# Mutational analysis of a minibinder against a thioredoxin-like fold protein

The target was a thioredoxin-like fold domain-containing protein from Hyphomicrobiales.

Target sequence: MCAALLLAGAIGSARAAELLYVHDTGCPYCRAFDEQVRPAYGKTPEGRRAPLRQVEFRSTDLAAFALKRPVRYTPTFILVEGGTEIGRIEGFPGDEFFWSRLGQLLESVP

Starting minibinder sequence: SDDDADDGLTDEERKEAKAIIALIRYRIKAGIKALKKAAGGKLSKKQQKKNFKVFKKLYIAYIRQMVDDPKLAKRIAKKYWKKMKKKIKEFLA

Computed backbone of the complex, before any changes:
Amino acid sequence: MCAALLLAGAIGSARAAELLYVHDTGCPYCRAFDEQVRPAYGKTPEGRRAPLRQVEFRSTDLAAFALKRPVRYTPTFILVEGGTEIGRIEGFPGDEFFWSRLGQLLESVP
Amino acid sequence: SDDDADDGLTDEERKEAKAIIALIRYRIKAGIKALKKAAGGKLSKKQQKKNFKVFKKLYIAYIRQMVDDPKLAKRIAKKYWKKMKKKIKEFLA
């Protein structure tokens, strides 16, 4: 019983999800996301499960992730788990679209 | 506007509150849509009145889930309730 409390879920078991936010300066839809969703994101269950990580569109930081295809749009939101892409949301037409798509992606995580 | 001037929120708290309230509105809209689908479409006026009380409680619960400080949560809930009440009635109709 006590051995099961070795906190396997607290250390190293992290199927740590992140939501990569591929951003570009001057992008109007990035500005819309930053105004409509981002201020609350970290306070939601979704945001706690998949913390937001901003990555600049042409930065080399994207090379650290196993992406299914190149990023062609900003904003693009990429759900990664252990650095591997699970799925993505391309664009930000509005907050309802974002939350709906993120919910679908999070339900697909094994 | 006057609503923003005397709400006791900082600019940062107000930005956060507006985003939280927009999310709660989306979740309540989706929940009522699912409820109507399960009920075969329209809700009777009795069902609307009963479910209004349910979604009012959910509004409070969602704010408490996303706002740790209970005094801030209460202030946000009070500030946005008039508009949210109108939306809940609209979604249920």
């Amino acid at each position: 019983m006590c051995a099961a409390l070795l906190l396997a879920g607290a250390i190293g078991s992290a199927r740590a999800a992140e939501l990569l936010y591929v951003h570009d300066t001057g992008c109007p839809y990035c500005r819309a996301f930053d105004e409509q969703v981002r201020p609350a994101y970290g306070k939601t269950p979704e945001g706690r499960r998949a913390p937001l990580r901003q990555v600049e569109f042409r930065s080399t930081d994207l090379a650290a992730f196993a992406l299914k295809r190149p990023v062609r749009y900003t904003p693009t939101f990429i759900l990664v788990e252990g650095g591997t892409e699970i799925g993505r949301i391309e664009g930000f037409p509005g907050d309802e679209f974002f939350w709906s798509r993120l919910g679908q992606l999070l339900e697909s995580v094994p | 506007s006057d609503d923003d001037a005397d709400d006791g929120l900082t600019d940062e708290e107000r930005k956060e509150a507006k985003a939280i309230i927009a999310l709660i509105r989306y979740r309540i809209k989706a929940g009522i849509k699912a409820l109507k689908k399960a009920a075969g479409g329209k809700l009777s006026k009795k069902q609307q009145k009963k479910n209004f009380k349910v979604f009012k409680k959910l509004y409070i619960a969602y704010i408490r889930q996303m706002v740790d400080d209970p005094k801030l949560a209460k202030r946000i809930a009070k500030k946005y309730w008039k508009k949210m009440k109108k939306k809940i009635k609209e979604f249920l109709a």

All structures and binding outcomes described here were predicted by computation, and none was measured in an experiment.

## 1. Ala22Arg

Ala22Arg, in the binder's first helix, raised the predicted affinity, and this candidate became the best design so far. The alanine had only grazed Asp95 of the target. Arginine formed a salt bridge with that residue, and also lay against and hydrogen-bonded to the target's Gln36. Its long, positively charged side chain probably helped by reaching polar partners that a methyl group could not engage.

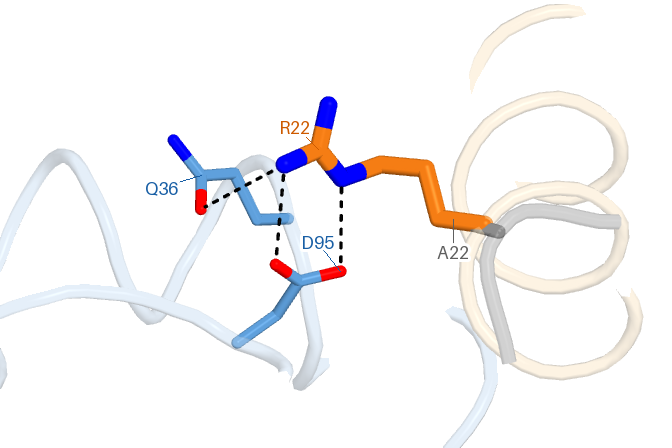
Ala22Arg beside target Gln36 and Asp95, with the old side chain in gray, the new one in orange and the target's residues in blue. Each close-up shows one of several predicted models, with close polar atoms joined by dashes; only those that persist from model to model count as bonds in the text.

## 2. Phe52Leu

Phe52Leu, in the binder's second helix, left the predicted affinity essentially unchanged and was not retained. Neither side chain made a lasting contact with the target, so exchanging one hydrophobic group for another here apparently mattered little to the interface.

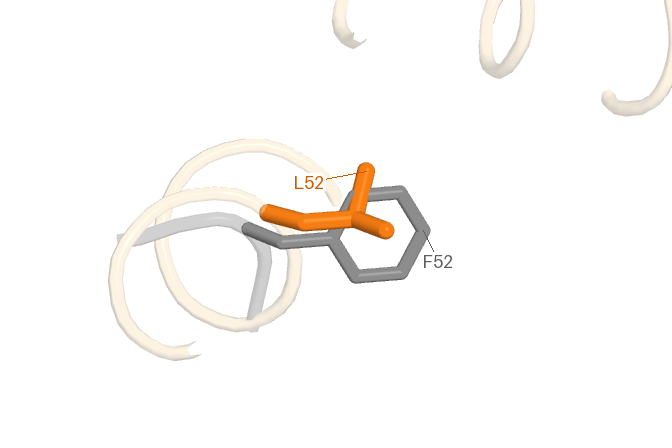
Phe52Leu, with no target residue near enough to be drawn.

## 3. Ala19Glu

The candidate carrying Ala19Glu in the first helix was far inferior by the score and was discarded. The alanine had rested against Pro39 and Ala40 in a target helix, whereas with glutamate the binder could not be placed reliably. A larger, charged group was probably hard to accommodate against this close, nonpolar surface.

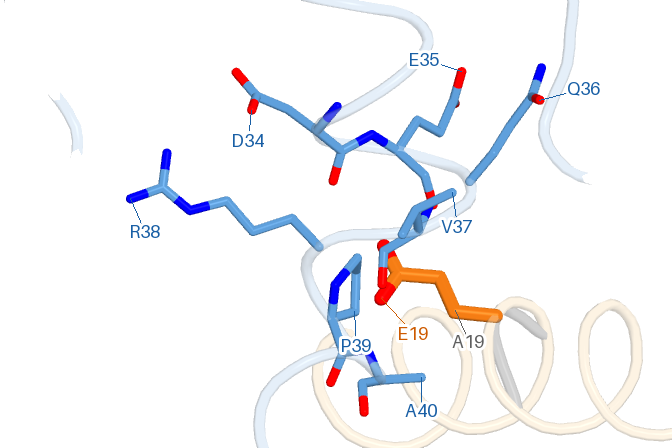
Ala19Glu, superimposed on the earlier design's pose, with target residues Asp34 through Ala40.

## 4. Arg27Tyr and Ile63Val

Arg27Tyr in the first helix and Ile63Val in the second were together expected to give a much weaker binder, and both were dropped. The binder's Arg27 had formed a salt bridge with target Glu46, while its Ile63 had no persistent partner on the target. No dependable binding arrangement emerged for the candidate. Loss of the charge pair was the likelier cause, although this comparison could not separate the two mutations.

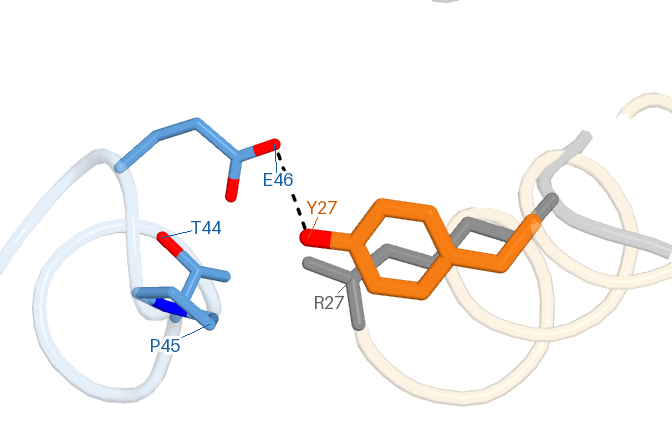
Arg27Tyr with target Thr44, Pro45 and Glu46.

## 5. Arg27Tyr

Made alone, Arg27Tyr lowered the predicted affinity sharply and was rejected. Tyrosine hydrogen-bonded to the target's Glu46 in place of the salt bridge, suggesting that a neutral hydroxyl was a poor substitute for a positive charge beside this carboxylate. The mutation was thus sufficient for a large loss without Ile63Val.

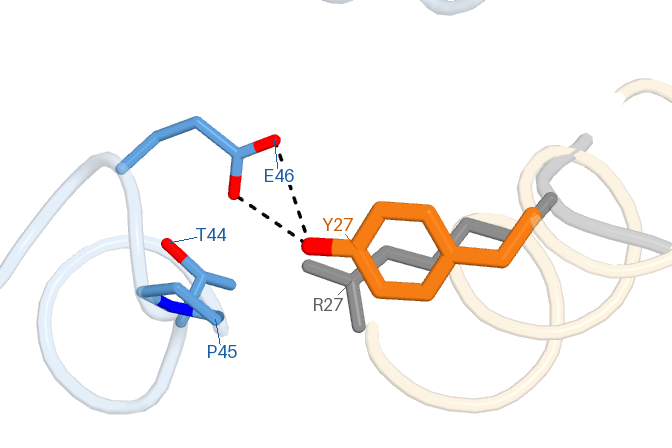
Arg27Tyr near Thr44, Pro45 and Glu46 of the target.

## 6. Arg27Lys

With Arg27Lys, the candidate was about level by the score with the best design so far, which kept its arginine. Lysine preserved the salt bridge to target Glu46, and the binder's Met66 gained a contact with target Thr44. Set beside the tyrosine result, this suggested that positive charge mattered more than the particular group carrying it.

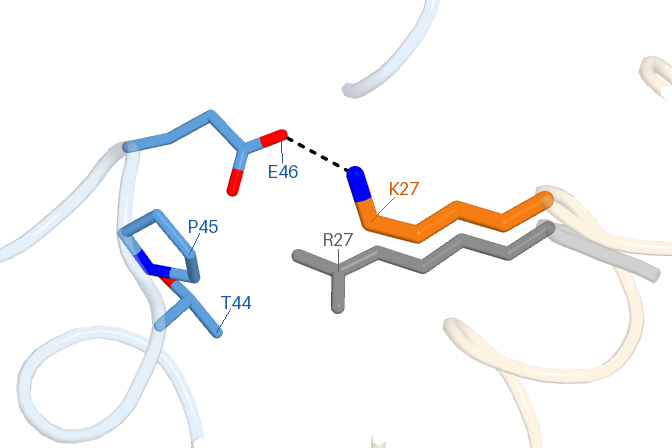
Arg27Lys with target Thr44, Pro45 and Glu46.

## 7. Leu23Thr

Leu23Thr, in the first helix, was superior by the score and joined Arg22 in the best design so far. Leucine had contacted the target's loop residue Thr44 and helical Trp99, and threonine retained only the contact with Trp99. The contacts therefore did not explain the gain. A shorter, beta-branched side chain may simply have fitted more comfortably beside the indole ring in this setting.

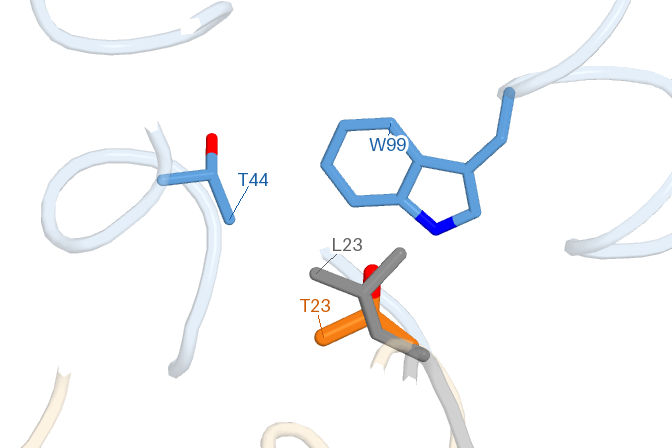
Leu23Thr with target Thr44 and Trp99.

## 8. Arg27Tyr alongside Thr23

Introduced into the binder that now carried Thr23, Arg27Tyr was again expected to hurt binding severely and was not kept. Arginine had still been paired with target Glu46, and the tyrosine candidate yielded no trustworthy model of the complex. Shortening the side chain one helical turn away had apparently not relieved the need for that charge.

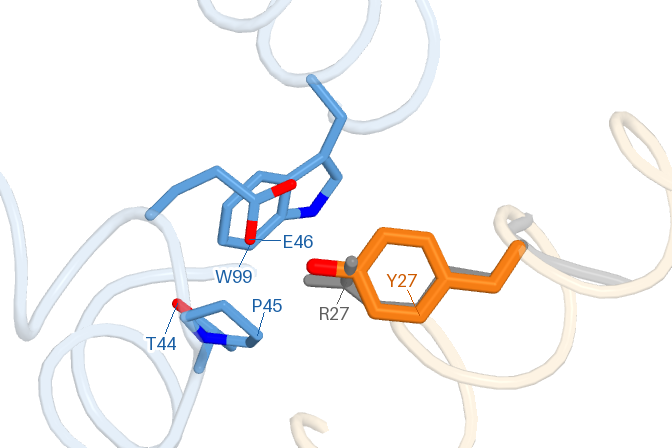
Arg27Tyr, overlaid on the earlier design's pose, with target Thr44, Pro45, Glu46 and Trp99.

## 9. Thr23Val and Ala30Lys

The first-helix mutations Thr23Val and Ala30Lys were together expected to give a stronger binder, and both were carried forward. Valine kept the contact with target Trp99 and restored the one with Thr44. Binder position 30 had no stable target contact as either alanine or lysine, and the binder's Arg22 lost its hydrogen bond to target Gln36.

Valine resembles threonine in shape but has a methyl in place of the hydroxyl, which plausibly suited the aromatic surface. Lysine might also have contributed through longer-range attraction to acidic target residues. Neither mutation was tested alone, so the gain belonged to the pair.

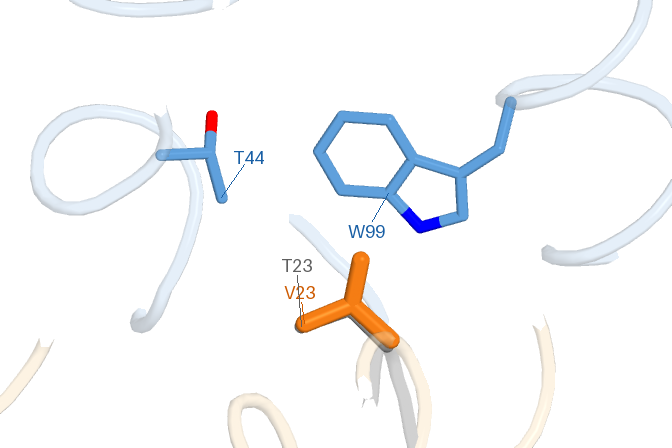
Thr23Val with target Thr44 and Trp99.

## 10. Ile20Met and Lys29His

Combining Ile20Met and Lys29His in the first helix made little difference to the predicted affinity, and neither was adopted. Isoleucine had touched target Ala40 and Lys43, whereas methionine held only Ala40. Histidine reduced the salt bridge with target Glu96 to a glancing contact. Meanwhile, the binder's Arg22 settled against target Asp95 and its Arg25 gained a salt bridge to the same residue, possibly offsetting these losses.

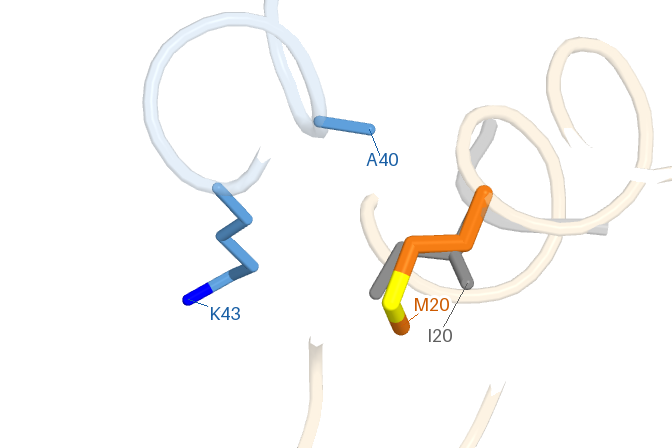
Ile20Met with target Ala40 and Lys43.

## 11. Val23Leu and Tyr26His

Predicted affinity was much lower with Val23Leu and Tyr26His, and this first-helix pair was discarded. Leucine contacted target Thr44 and Trp99, as valine had. Tyrosine had lain across target Glu96, Trp99 and Ser100, while histidine kept Glu96 and hydrogen-bonded to Ser100 but lost Trp99. Poorer coverage of the tryptophan by a smaller, more polar ring was a plausible cause. However, leucine had already proved inferior to threonine at position 23 and may have shared responsibility.

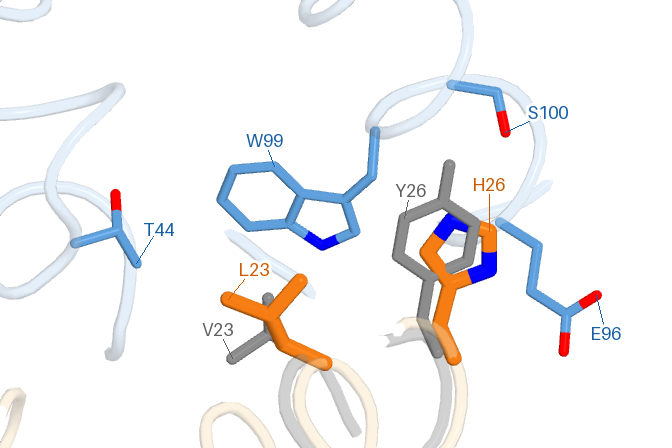
Tyr26His and Val23Leu with target Thr44, Glu96, Trp99 and Ser100.

## 12. Glu16Asp and Arg22Met

Glu16Asp with Arg22Met, both in the first helix, was markedly inferior by the score and was set aside. The shorter aspartate maintained the salt bridge with target Lys43 but no longer lay against that residue. Methionine gave up arginine's contact with target Gln36 and its salt bridge with Asp95, which it merely brushed. The earlier benefit of Arg22 pointed to its removal as a cause, although an effect of Asp16 could not be excluded.

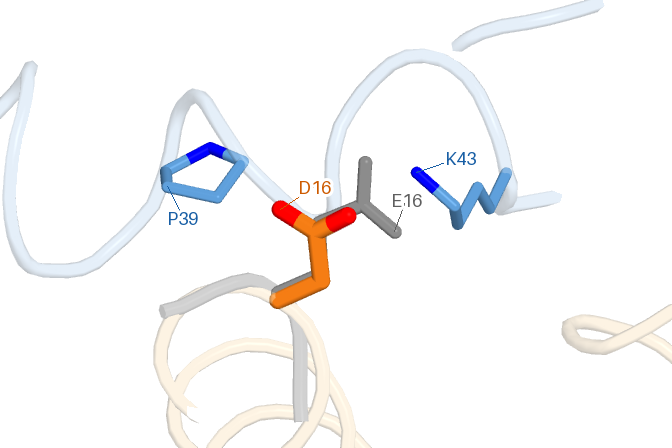
Glu16Asp with target Pro39 and Lys43.

## 13. Val23Trp and Tyr26Gln

The candidate with Val23Trp and Tyr26Gln was expected to bind about as well as the best design so far and did not replace it. Tryptophan retained valine's contacts with target Thr44 and Trp99, extended to Pro45 and Glu46, and hydrogen-bonded to the latter. Glutamine stayed against target Trp99 but lost tyrosine's contacts with Glu96 and Ser100. Gains at one position may have balanced losses at the other, and in this pairing position 23 had room for a bulky residue.

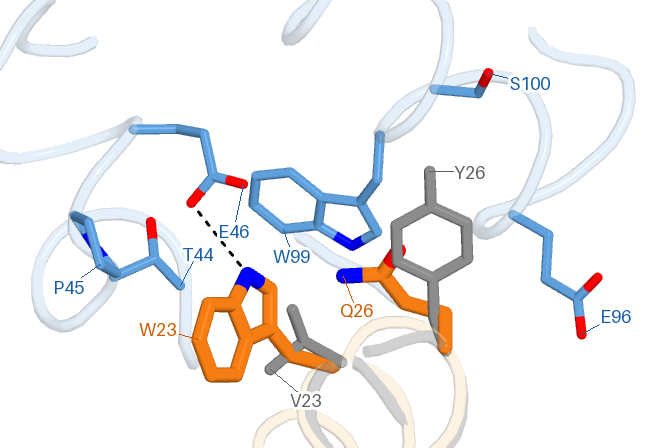
Val23Trp and Tyr26Gln with target Thr44, Pro45, Glu46, Glu96, Trp99 and Ser100.

## 14. Ala19Pro

Ala19Pro was expected to hurt binding greatly and was rejected. Proline kept the contact with target Pro39 but exchanged Ala40 for Gln36, while the binder's Arg22 lost its own contact with Gln36. Because proline lacks a backbone amide hydrogen and restricts the chain, it may have distorted the helix that presented most of the binding residues.

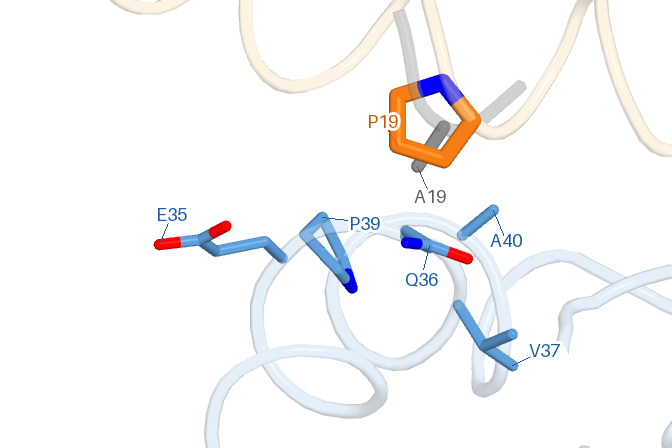
Ala19Pro with target Glu35, Gln36, Val37, Pro39 and Ala40.

## 15. Glu16Gln

Glu16Gln was roughly neutral by the score, so glutamate remained. Its salt bridge and close contact with target Lys43 gave way to a contact with target Pro39 and a hydrogen bond to that residue's backbone. The charge pair therefore seemed dispensable, at least when the neutral amide found another partner.

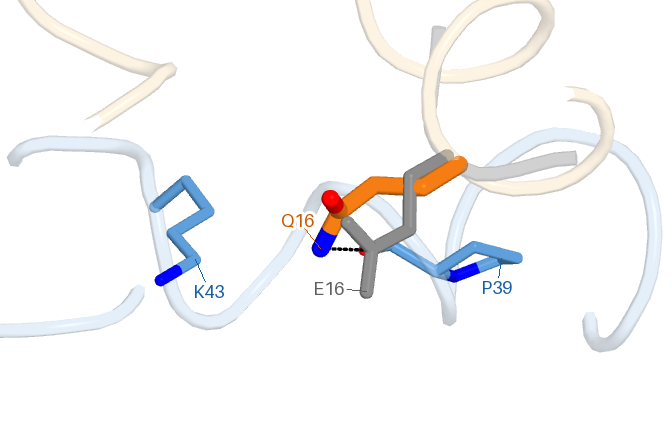
Glu16Gln with target Pro39 and Lys43.

## 16. Ala34Glu and Phe55Tyr

Ala34Glu in the first helix and Phe55Tyr in the second left the predicted affinity about where it was, and the pair was not carried forward. Neither position engaged the target consistently before or after mutation, which probably explained why the added charge and hydroxyl had little net effect.

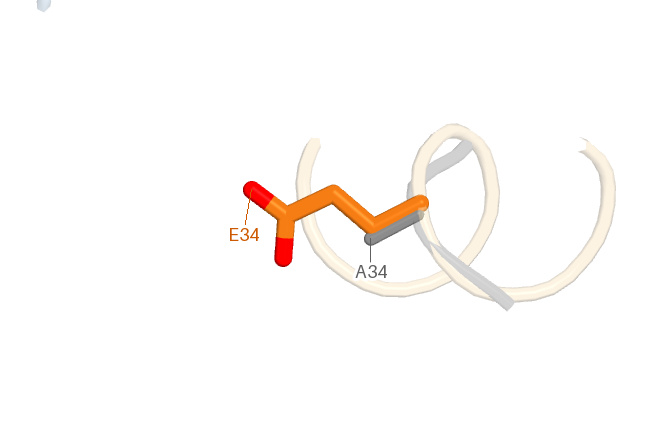
Ala34Glu, with no target residue close enough to appear.

## 17. Glu16Leu

Glu16Leu was expected neither to help nor to hurt appreciably and was not adopted. Leucine rested against target Lys43 without the salt bridge, presumably using the hydrocarbon portion of the lysine. Elsewhere, the binder's Arg22 gained close contact with target Asp95, and its Ile20 lost contact with target Ala40. This was a further indication that position 16 did not require a negative charge.

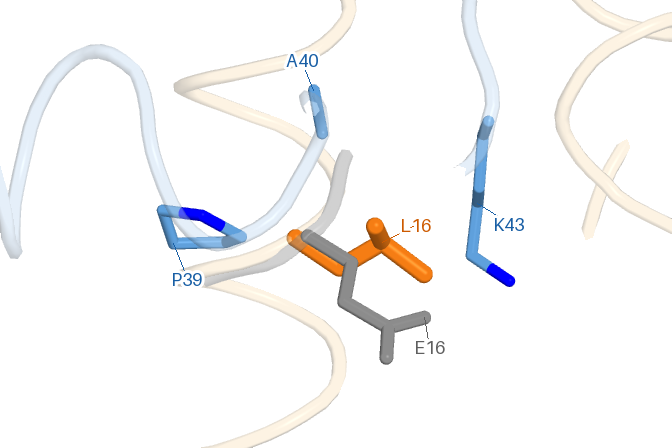
Glu16Leu with target Pro39, Ala40 and Lys43.

## 18. Ala19Gln and Val23Gln

Together, Ala19Gln and Val23Gln gave a far lower predicted affinity, and both were discarded. Alanine had met target Pro39 and Ala40, and valine had met Thr44 and Trp99, but with the two glutamines the binder's placement became uncertain. Longer, polar side chains probably disrupted this compact nonpolar patch. Crowding at position 19 would agree with the glutamate result there, although neither mutation was isolated.

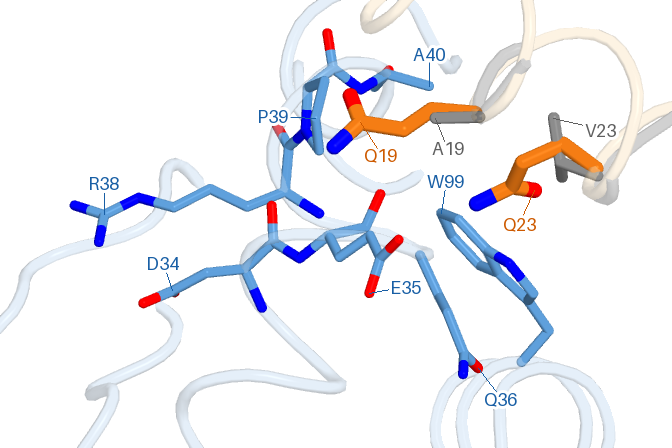
Ala19Gln and Val23Gln, superimposed on the earlier design's pose, with target Asp34, Glu35, Gln36, Arg38, Pro39, Ala40 and Trp99.

## 19. Lys15Leu

Lys15Leu, in the first helix, was comparable by the score to the best design so far and was not retained. Lysine had only skimmed target Pro39, whereas leucine sat against both Glu35 and Pro39. The added contact brought no clear predicted benefit, perhaps because it lay at the edge of the interface.

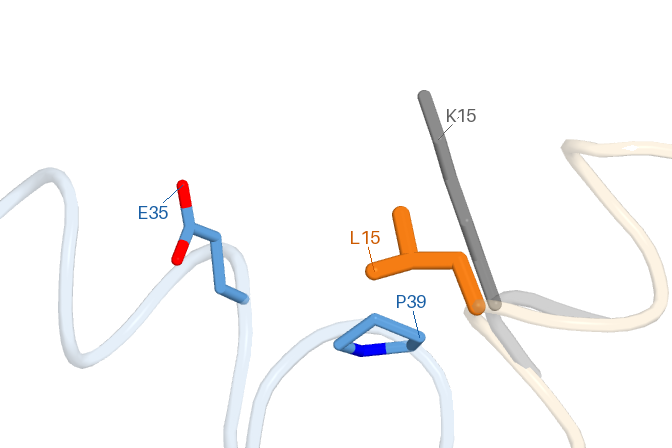
Lys15Leu with target Glu35 and Pro39.

## The final design and the target's predicted preferences

The best design overall was candidate 9, which differed from the start by Ala22Arg, Leu23Val and Ala30Lys. It was far superior to the starting design by the score, and its interface was modelled with confidence.

Final minibinder sequence: SDDDADDGLTDEERKEAKAIIRVIRYRIKKGIKALKKAAGGKLSKKQQKKNFKVFKKLYIAYIRQMVDDPKLAKRIAKKYWKKMKKKIKEFLA

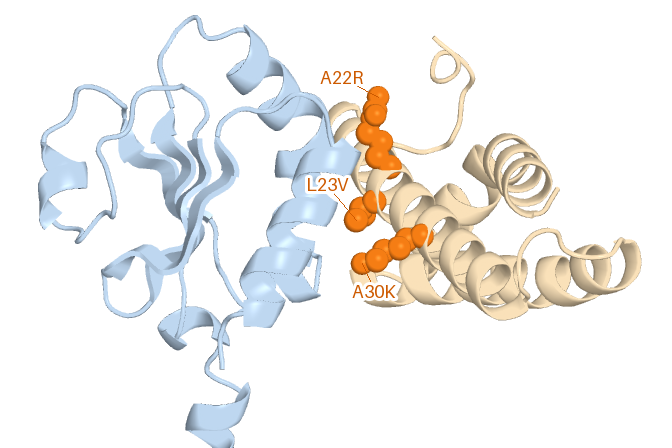
The whole final complex, with the target in pale blue, the binder in pale orange and the side chains that differ from the start as orange spheres.

The predictions favored an interface carried by the binder's first helix, with a nonpolar centre flanked by positive charges. Arginine at position 22 paired with target Asp95, and either arginine or lysine at position 27 paired with Glu46. In the centre, the preferred binder residues were a small alanine at 19 against target Pro39 and Ala40, valine at 23 (adopted together with Lys30) against Thr44 and Trp99, and tyrosine at 26 across Glu96, Trp99 and Ser100. Tryptophan at 23 with glutamine at 26 was a comparable alternative that kept both positions on Trp99.

The binder's Glu16, Ile20, Lys29 and Met66 completed the modelled interface. This periphery appeared more tolerant where it was tested: position 16 accepted glutamine or leucine, neighbouring position 15 accepted leucine, and Met20 with His29 made little difference.

The predictions argued against glutamate, proline and probably other larger residues at binder position 19, and against replacing the positive charge at 27 with tyrosine. They also disfavored the pairs Leu23 with His26 and Asp16 with Met22. Overall, they favored a binder that stayed small opposite the target's Pro39 and Ala40, covered its Trp99, and offered positive side chains to both Glu46 and Asp95.